# Nanobody variants against an Sm domain-containing protein

The target was an Sm domain-containing protein from Saccharomycetaceae.

Target sequence: MMENAVCLKLNDFIGCTLYVSLEKERSLQGTLVAIDAQCNLLLDHVYERTIIPTTTGNKKNDRSLGLVSVPKSSIKSIELKKARLNELTRLKQELLNDIV

Starting nanobody, numbered sequentially along the chain: DVQLVESGGGLVQPGGSLRLSCAASGFTFSSYDMGWFRQAPGKEREFIGAISAKEGDEYYAVSEKGRFTISRDNSKNTLYLQMNSLRPEDTAVYYCAAGKDTSNLGFLEELYDYWGQGTLVTVSS

This is the structural model for those sequences.
Amino acid sequence: MMENAVCLKLNDFIGCTLYVSLEKERSLQGTLVAIDAQCNLLLDHVYERTIIPTTTGNKKNDRSLGLVSVPKSSIKSIELKKARLNELTRLKQELLNDIV
Amino acid sequence: DVQLVESGGGLVQPGGSLRLSCAASGFTFSSYDMGWFRQAPGKEREFIGAISAKEGDEYYAVSEKGRFTISRDNSKNTLYLQMNSLRPEDTAVYYCAAGKDTSNLGFLEELYDYWGQGTLVTVSS
């Protein structure tokens, strides 16, 4: 495959809805508004899912949290929809191609 | 009996490509969200990507940098993972997983009800 040189960085996702899998069976969905120097995330409009084990299986508990600071150390993974990821990659490539 | 069987793993050189398959049986495949996870030696299992049952929305870990494509074929009850531009750090056991309502708030392993046995991918020169 002909490789695009474009590499997405975490800062490229500011303004995007992210899905964040955390330690201890928690996950978040929210809008990335800021990243600090230690790569901690500030998310707004956050919804949290917690998995609660029961005798019959795992129960999902969802709640709204608003604005949340997420420590880097608690993050297992950050996820994004394909369409949004493709859009960001294309826009970054177009910016690089427009350098005159 | 619910069964997920991964196949297509093997040895591949850096820069190469590989397509994994996951054959599903024992449940209504088209009603389940499907995902791929991997576990490298000495590491925790990590999320790679998922595809939702209803709208076919695809989700990816940002760490894979767009090199992987997930797809499903409901007529064959099969989930796929196309992996391109492979690197030695992609060496891992790759697992297929199925669950309900997994895609709207993140991709925790605990949301997946059924798991395959895994297929080994080795990326080495």
């Amino acid at each position: 495959m002909m490789e695009n040189a474009v590499c997405l960085k975490l800062n490229d996702f500011i303004g995007c809805t992210l899905y964040v899998s955390l330690e201890k069976e928690r996950s978040l969905q929210g809008t990335l508004v800021a990243i600090d120097a230690q790569c901690n995330l500030l998310l707004d409009h956050v919804y949290e899912r917690t998995i609660i084990p029961t005798t019959t299986g795992n129960k999902k508990n969802d709640r709204s949290l608003g604005l949340v600071s997420v420590p880097k150390s608690s993050i297992k993974s950050i996820e994004l929809k394909k369409a949004r990821l493709n859009e960001l990659t294309r826009l970054k490539q177009e910016l690089l191609n427009d350098i005159v | 009996d619910v069964q997920l069987v991964e196949s297509g793993g093997g040895l591949v050189q850096p820069g190469g490509s590989l397509r994994l398959s996951c054959a599903a049986s024992g449940f209504t495949f088209s009603s389940y969200d499907m995902g791929w996870f991997r576990q490298a030696p000495g590491k925790e299992r990590e999320f790679i990507g998922a595809i939702s049952a209803k709208e076919g929305d695809e989700y990816y870990a940002v760490s894979e940098k767009g090199r992987f494509t997930i797809s499903r074929d409901n007529s064959k009850n099969t989930l796929y993972l196309q992996m391109n531009s492979l690197r030695p750090e992609d060496t891992a056991v790759y697992y297929c997983a199925a669950g309900k309502d997994t895609s709207n708030l993140g991709f925790l392993e605990e949301l997946y009800d059924y798991w395959g046995q895994g297929t080994l991918v080795t990326v080495s020169s």

All structures and binding outcomes described here were computed rather than measured.

## Y59Q

The starting nanobody served as the first template. Its Y59, in CDR2, rested against Y19 and K81 on the target's strands. Glutamine made it a far poorer predicted binder. The variant could not be placed reliably, but the loss suggested that the broad aromatic ring supplied packing that a flexible amide could not.

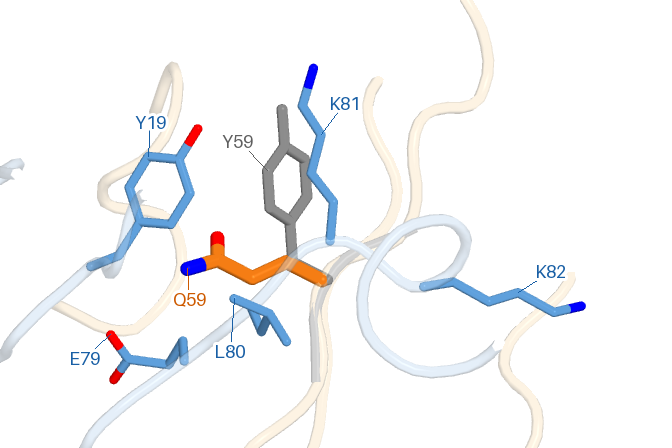
Y59Q laid onto the template's pose near target Y19 and K81, with the old side chain gray, the new one orange and target residues blue. The close-ups each come from a single predicted structure, whose polar contacts are dashed; only those that persist from model to model count as bonds in the text.

## L105E+G106E+L108M

In CDR3, L105 contacted target Q29, Y47, R49 and D62, G106 grazed Y19, S27 and E79, and L108 lay against E25, R26, S27 and I51. Together, these mutations were expected to reduce affinity. No dependable pose emerged. Adding two carboxylates near acidic target residues may have been costly, although no mutation was isolated.

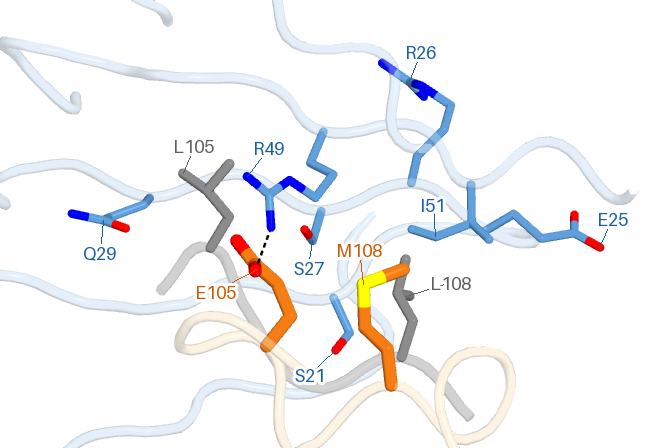
L105E and L108M near target E25, S27, Q29 and R49.

## L111Q

L111 in CDR3 touched target R49, I51 and K60. The glutamine variant outperformed the template in silico and replaced it. Q111 kept those contacts and added a hydrogen bond to R49, while binder V62 gained contact with target L80. An amide probably suited this partly charged patch because it could both pack and form hydrogen bonds.

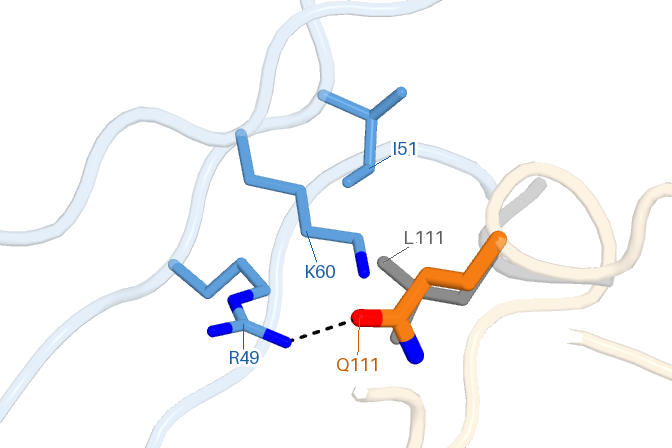
L111Q beside target R49, I51 and K60.

## D57Q+G106Q+E110K

D57 in CDR2 formed a salt bridge with target K81. In CDR3, G106 skimmed target Y19 and S27, while E110 touched I51 and the like-charged E25 and made a backbone hydrogen bond to N58. The combination was predicted to be severely damaging. Its pose was uncertain, but losing the salt bridge or crowding position 106 could have outweighed any relief of charge repulsion.

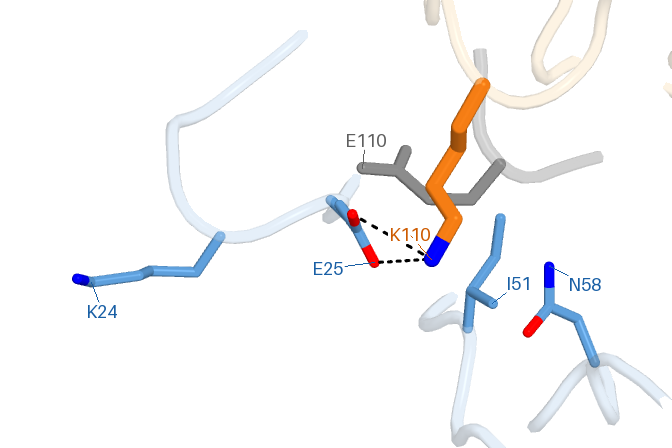
E110K near target E25, I51 and N58.

## L105W

Besides contacting target Q29, Y47, R49 and D62, L105 made a backbone hydrogen bond to S27. Tryptophan underperformed by a wide margin in silico. It reached target L28 and E48 but lost D62 and the S27 bond, and binder K100 and D101 lost their backbone hydrogen bonds to the target. The bulky ring seemed to shift the surrounding loop.

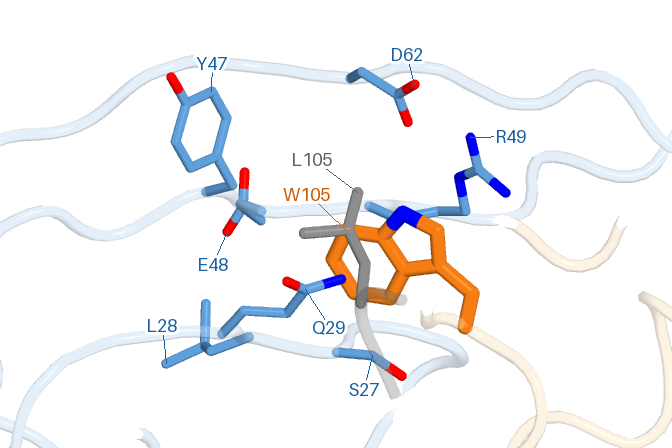
L105W among target S27, Y47, E48 and R49.

## F107P

The ring of F107 in CDR3 sat against target Y19 and E79. Proline was expected to reduce affinity sharply. It touched target S21 and E79 but not Y19, and binder D101 and L105 each lost a backbone hydrogen bond. Both the missing aromatic surface and proline's restricted backbone may have contributed.

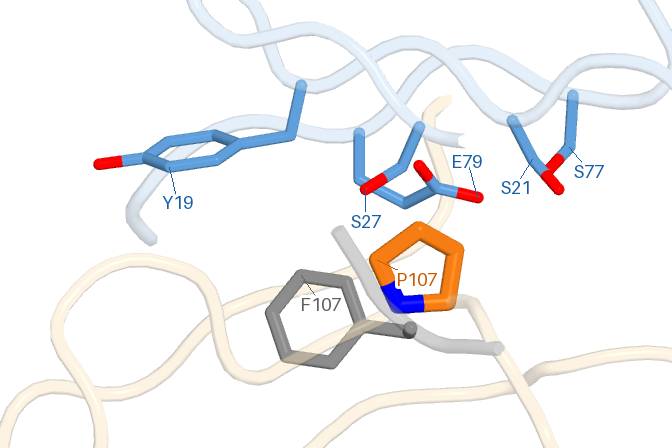
F107P near target Y19, S21 and E79.

## E58T+N104I+L108I

E58 in CDR2 held target K82 through packing, a salt bridge and a hydrogen bond between backbones. In CDR3, N104 brushed target Y19 and Q29, and L108 contacted E25, R26 and S27. This variant was a much poorer predicted binder, with no trustworthy pose. Threonine could not preserve the salt bridge, but either isoleucine might also have fitted badly.

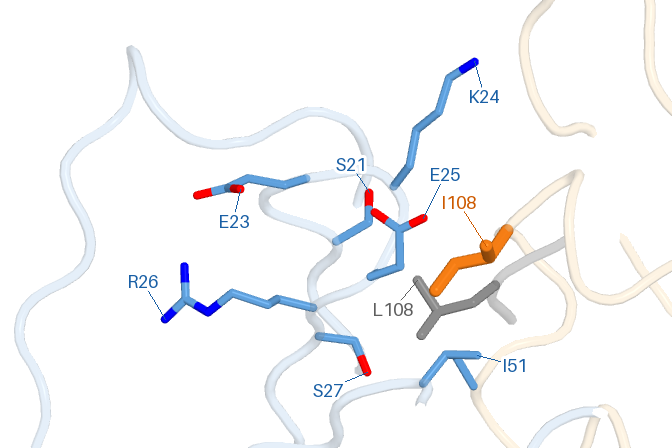
L108I beside target E25, R26 and S27.

## N104Y

N104 made only glancing contact with target Y19 and Q29. Tyrosine was predicted to be tolerated, and the template stayed unchanged. The ring touched the same residues just as lightly, and binder D101 lost its backbone hydrogen bond to target K60. This side chain apparently contributed little to the interface.

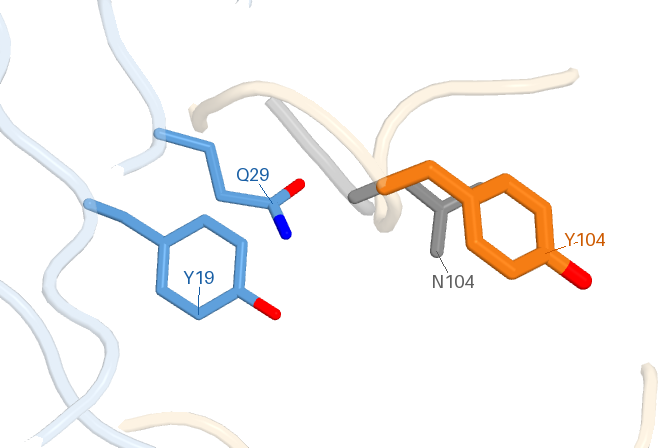
N104Y next to target Y19 and Q29.

## Y59R

Arginine replaced the CDR2 tyrosine that leaned on target Y19 and K81. A large drop in affinity was predicted, and the complex could not be modelled with confidence. As with glutamine, losing the ring was the likely cause, perhaps compounded here by a positive charge beside K81.

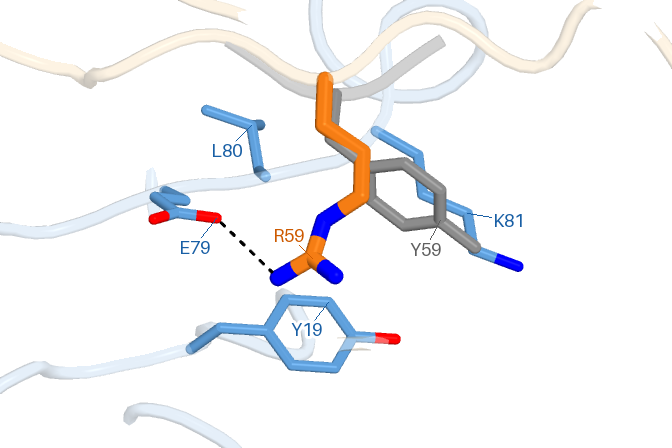
Y59R near target Y19, E79 and K81.

## L108F

L108 lay against target E25, R26 and S27, where a loop runs into a strand. With phenylalanine there, the nanobody greatly underperformed in silico. No reliable contacts were available to explain this, though the larger, rigid ring may have been too bulky for the site.

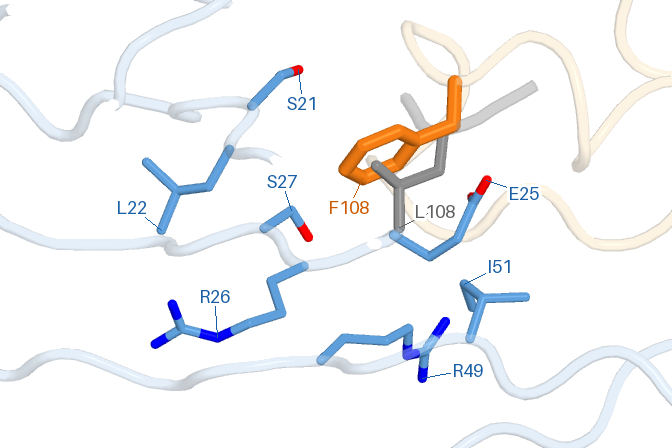
L108F among target E25, R26, S27 and I51.

## L108D

The same leucine, in contact with target E25, R26 and S27, was changed to aspartate. The result was a poorer predicted binder. D108 only grazed those residues and S21, and binder L105 lost its backbone hydrogen bond to target S27. A short carboxylate probably offered too little nonpolar surface and sat uneasily near E25.

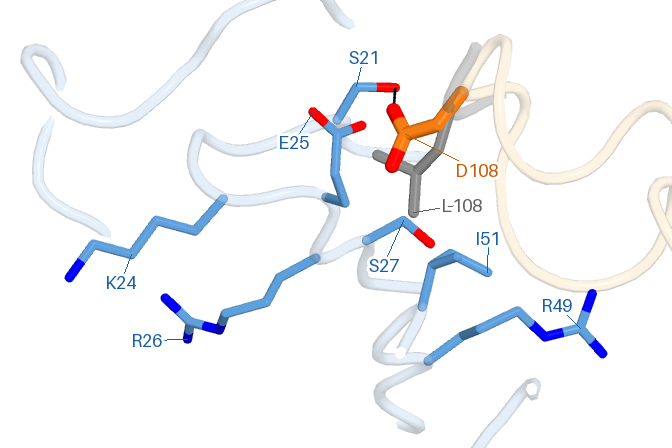
L108D near target S21, E25, R26 and S27.

## E58Y+E110F+Q111W

E58 paired with target K82, E110 contacted E25, I51 and N58, and Q111 hydrogen-bonded to R49. Making all three aromatic was predicted to be highly damaging. The nanobody adopted a different pose: Y58 had no stable partner, F110 met target L10, C39, K72 and I78, and W111 lay along target I75 to I78. Losing several polar interactions together may have undermined the original arrangement.

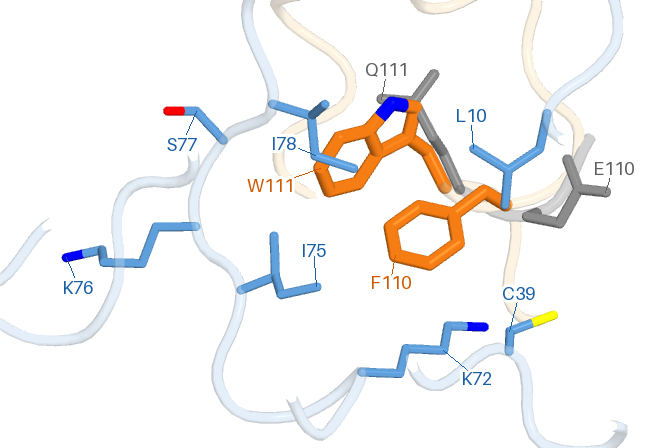
E110F and Q111W near target L10, K72, K76 and I78, with the template laid onto the variant's pose.

## E55D+N104G+L105I

E55 in CDR2 had no lasting target contact, N104 brushed target Y19 and Q29, and L105 engaged S27, Q29, Y47, R49 and D62. This variant was a better predicted binder and became the template. D55 and G104 gained no contacts, while I105 exchanged target Q29 and the S27 bond for L28 and E48. Isoleucine's branching may have fitted these strands better, but this comparison could not separate the three mutations.

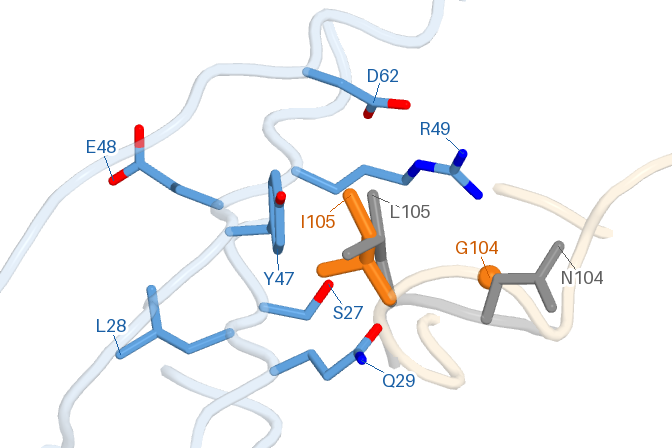
L105I and N104G near target Q29, Y47, E48 and R49.

## G104V+F107L+Q111W

Within CDR3, G104 lightly touched target Y19 and Q29, F107 rested on Y19 and E79, and Q111 bonded to R49 while contacting I51 and K60. The variant underperformed badly in silico and gave no credible pose. Removing the F107 ring or the Q111 amide could have been responsible, and an effect of V104 could not be excluded.

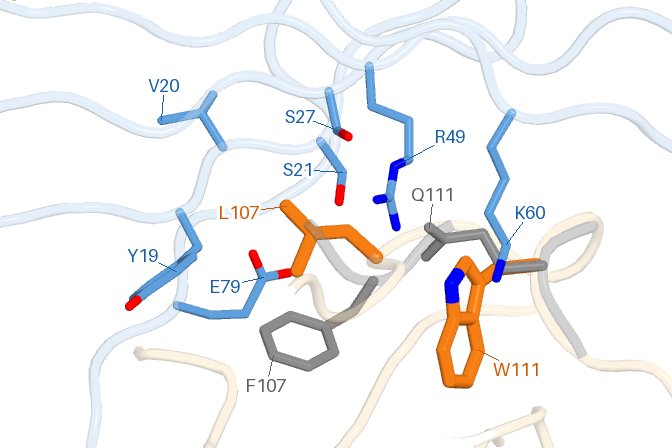
Q111W and F107L laid onto the template's pose near target Y19, R49, K60 and E79.

## L108P

In this template, L108 contacted target E25, R26, S27 and I51. Proline was expected to enhance affinity and was carried forward. P108 kept the same partners, binder I105 gained a backbone hydrogen bond to target S27, and binder E109 formed one with K24. Binder E110 no longer held its charge close to target E25, although Q111 lost contact with target K60. Proline plausibly steadied a favorable loop shape while preserving the packing.

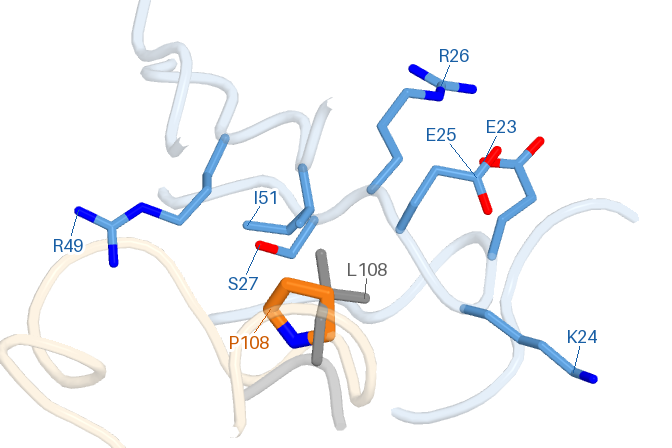
L108P beside target K24, E25, R26, S27 and I51.

## I105V

I105 nestled against target Y47, E48, R49 and D62, with a backbone hydrogen bond to S27. Valine left predicted affinity about the same, so the template kept isoleucine. Only the D62 contact disappeared, suggesting that the shared beta-branched shape mattered more than the extra carbon.

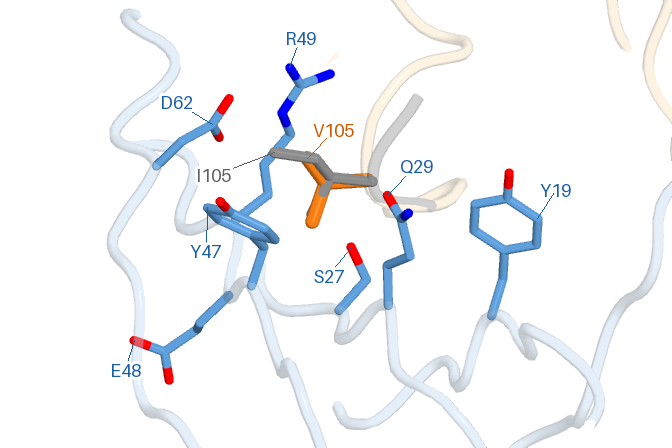
I105V among target S27, Y47, E48, R49 and D62.

## I105L

This mutation restored the starting leucine where I105 met target S27, Y47, E48, R49 and D62. It was predicted to be damaging. L105 touched target Q29 instead of E48, binder F107 lost target Y19, and binder P108 lost target R26 and I51. The charge of binder E110 again approached target E25. At least alongside P108, beta-branching at 105 appeared to help seat the rest of the loop.

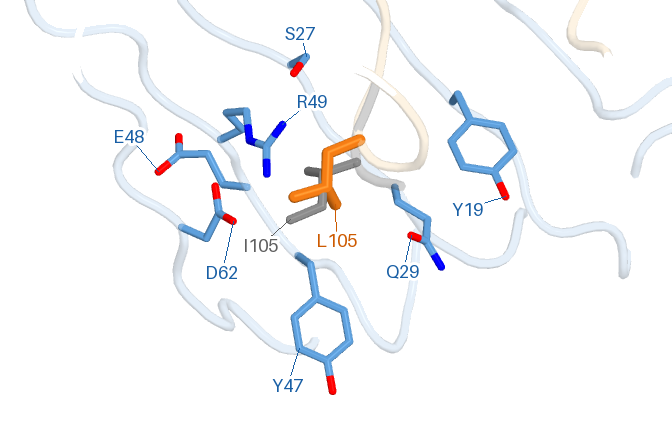
I105L near target Q29, Y47, E48 and R49.

## P108G

Glycine replaced the proline lying against target E25, R26, S27 and I51. In silico, the variant underperformed the template. G108 merely brushed target K24, and the backbone hydrogen bonds from binder I105 and E109 to target S27 and K24 disappeared. Lost packing and greater flexibility probably loosened the loop.

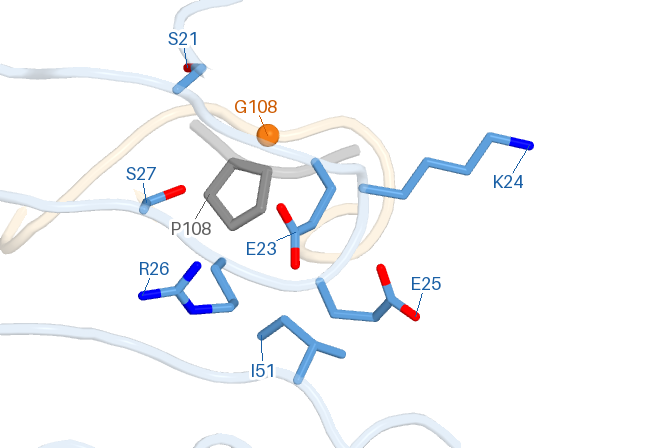
P108G beside target K24, E25, R26 and S27.

## E110D

E110 touched target K24, E25 and I51 and made backbone hydrogen bonds with K24 and N58. Aspartate was predicted to be neutral and was not adopted. D110 kept these interactions, though its charge lay close to E25. Binder T102 replaced D101 in bonding to target R49, which binder P108 also touched. The reliance on backbone bonds at 110 may explain why shortening the side chain mattered little.

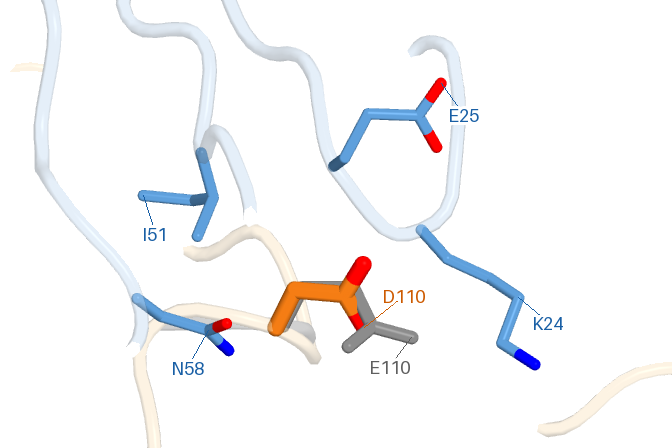
E110D near target K24, E25, I51 and N58.

## E55D+N104G+L105I+L108P+L111Q

The best design overall carried these five mutations. It was a far better predicted binder than the starting nanobody, and its interface was modelled with confidence.

Final sequence: DVQLVESGGGLVQPGGSLRLSCAASGFTFSSYDMGWFRQAPGKEREFIGAISAKDGDEYYAVSEKGRFTISRDNSKNTLYLQMNSLRPEDTAVYYCAAGKDTSGIGFPEEQYDYWGQGTLVTVSS

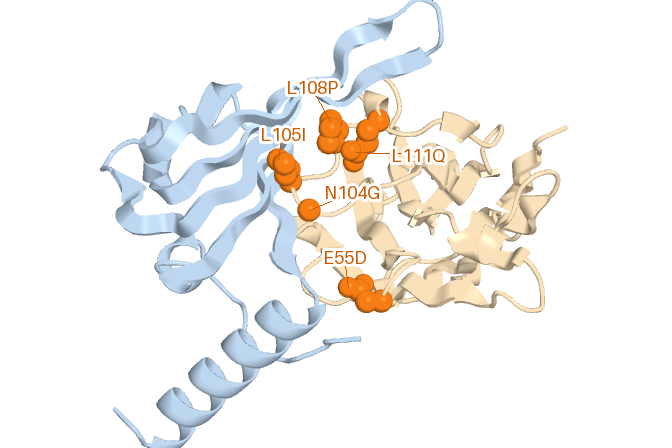
The final complex, with the target pale blue, the binder pale orange and side chains differing from the start as orange spheres.

## What this target wants from a binder

The predictions favored a binder that engaged two regions. In the first, binder E58, Y60 and V62 made backbone hydrogen bonds along target I78 to K82, while Y59 and F107 set aromatic rings against target Y19. Every variant lacking either ring fared much worse. Binder E44, D57 and E58 offered acidic partners to target K76, K81 and K82, although their individual contributions were not tested.

In the second, CDR3 covered target K24 to S27 and the strand around R49. Here the predictions favored a beta-branched isoleucine or valine at binder position 105, proline at 108 and a hydrogen-bonding glutamine at 111. Position 104 accepted asparagine, tyrosine or glycine, and 110 accepted either acidic residue.

The computed outcomes argued against tryptophan at 105, against phenylalanine, aspartate or glycine at 108, and against replacing several polar contacts with aromatics at once. At 105 and 108, they favored compact nonpolar side chains that left the loop's backbone hydrogen bonds intact.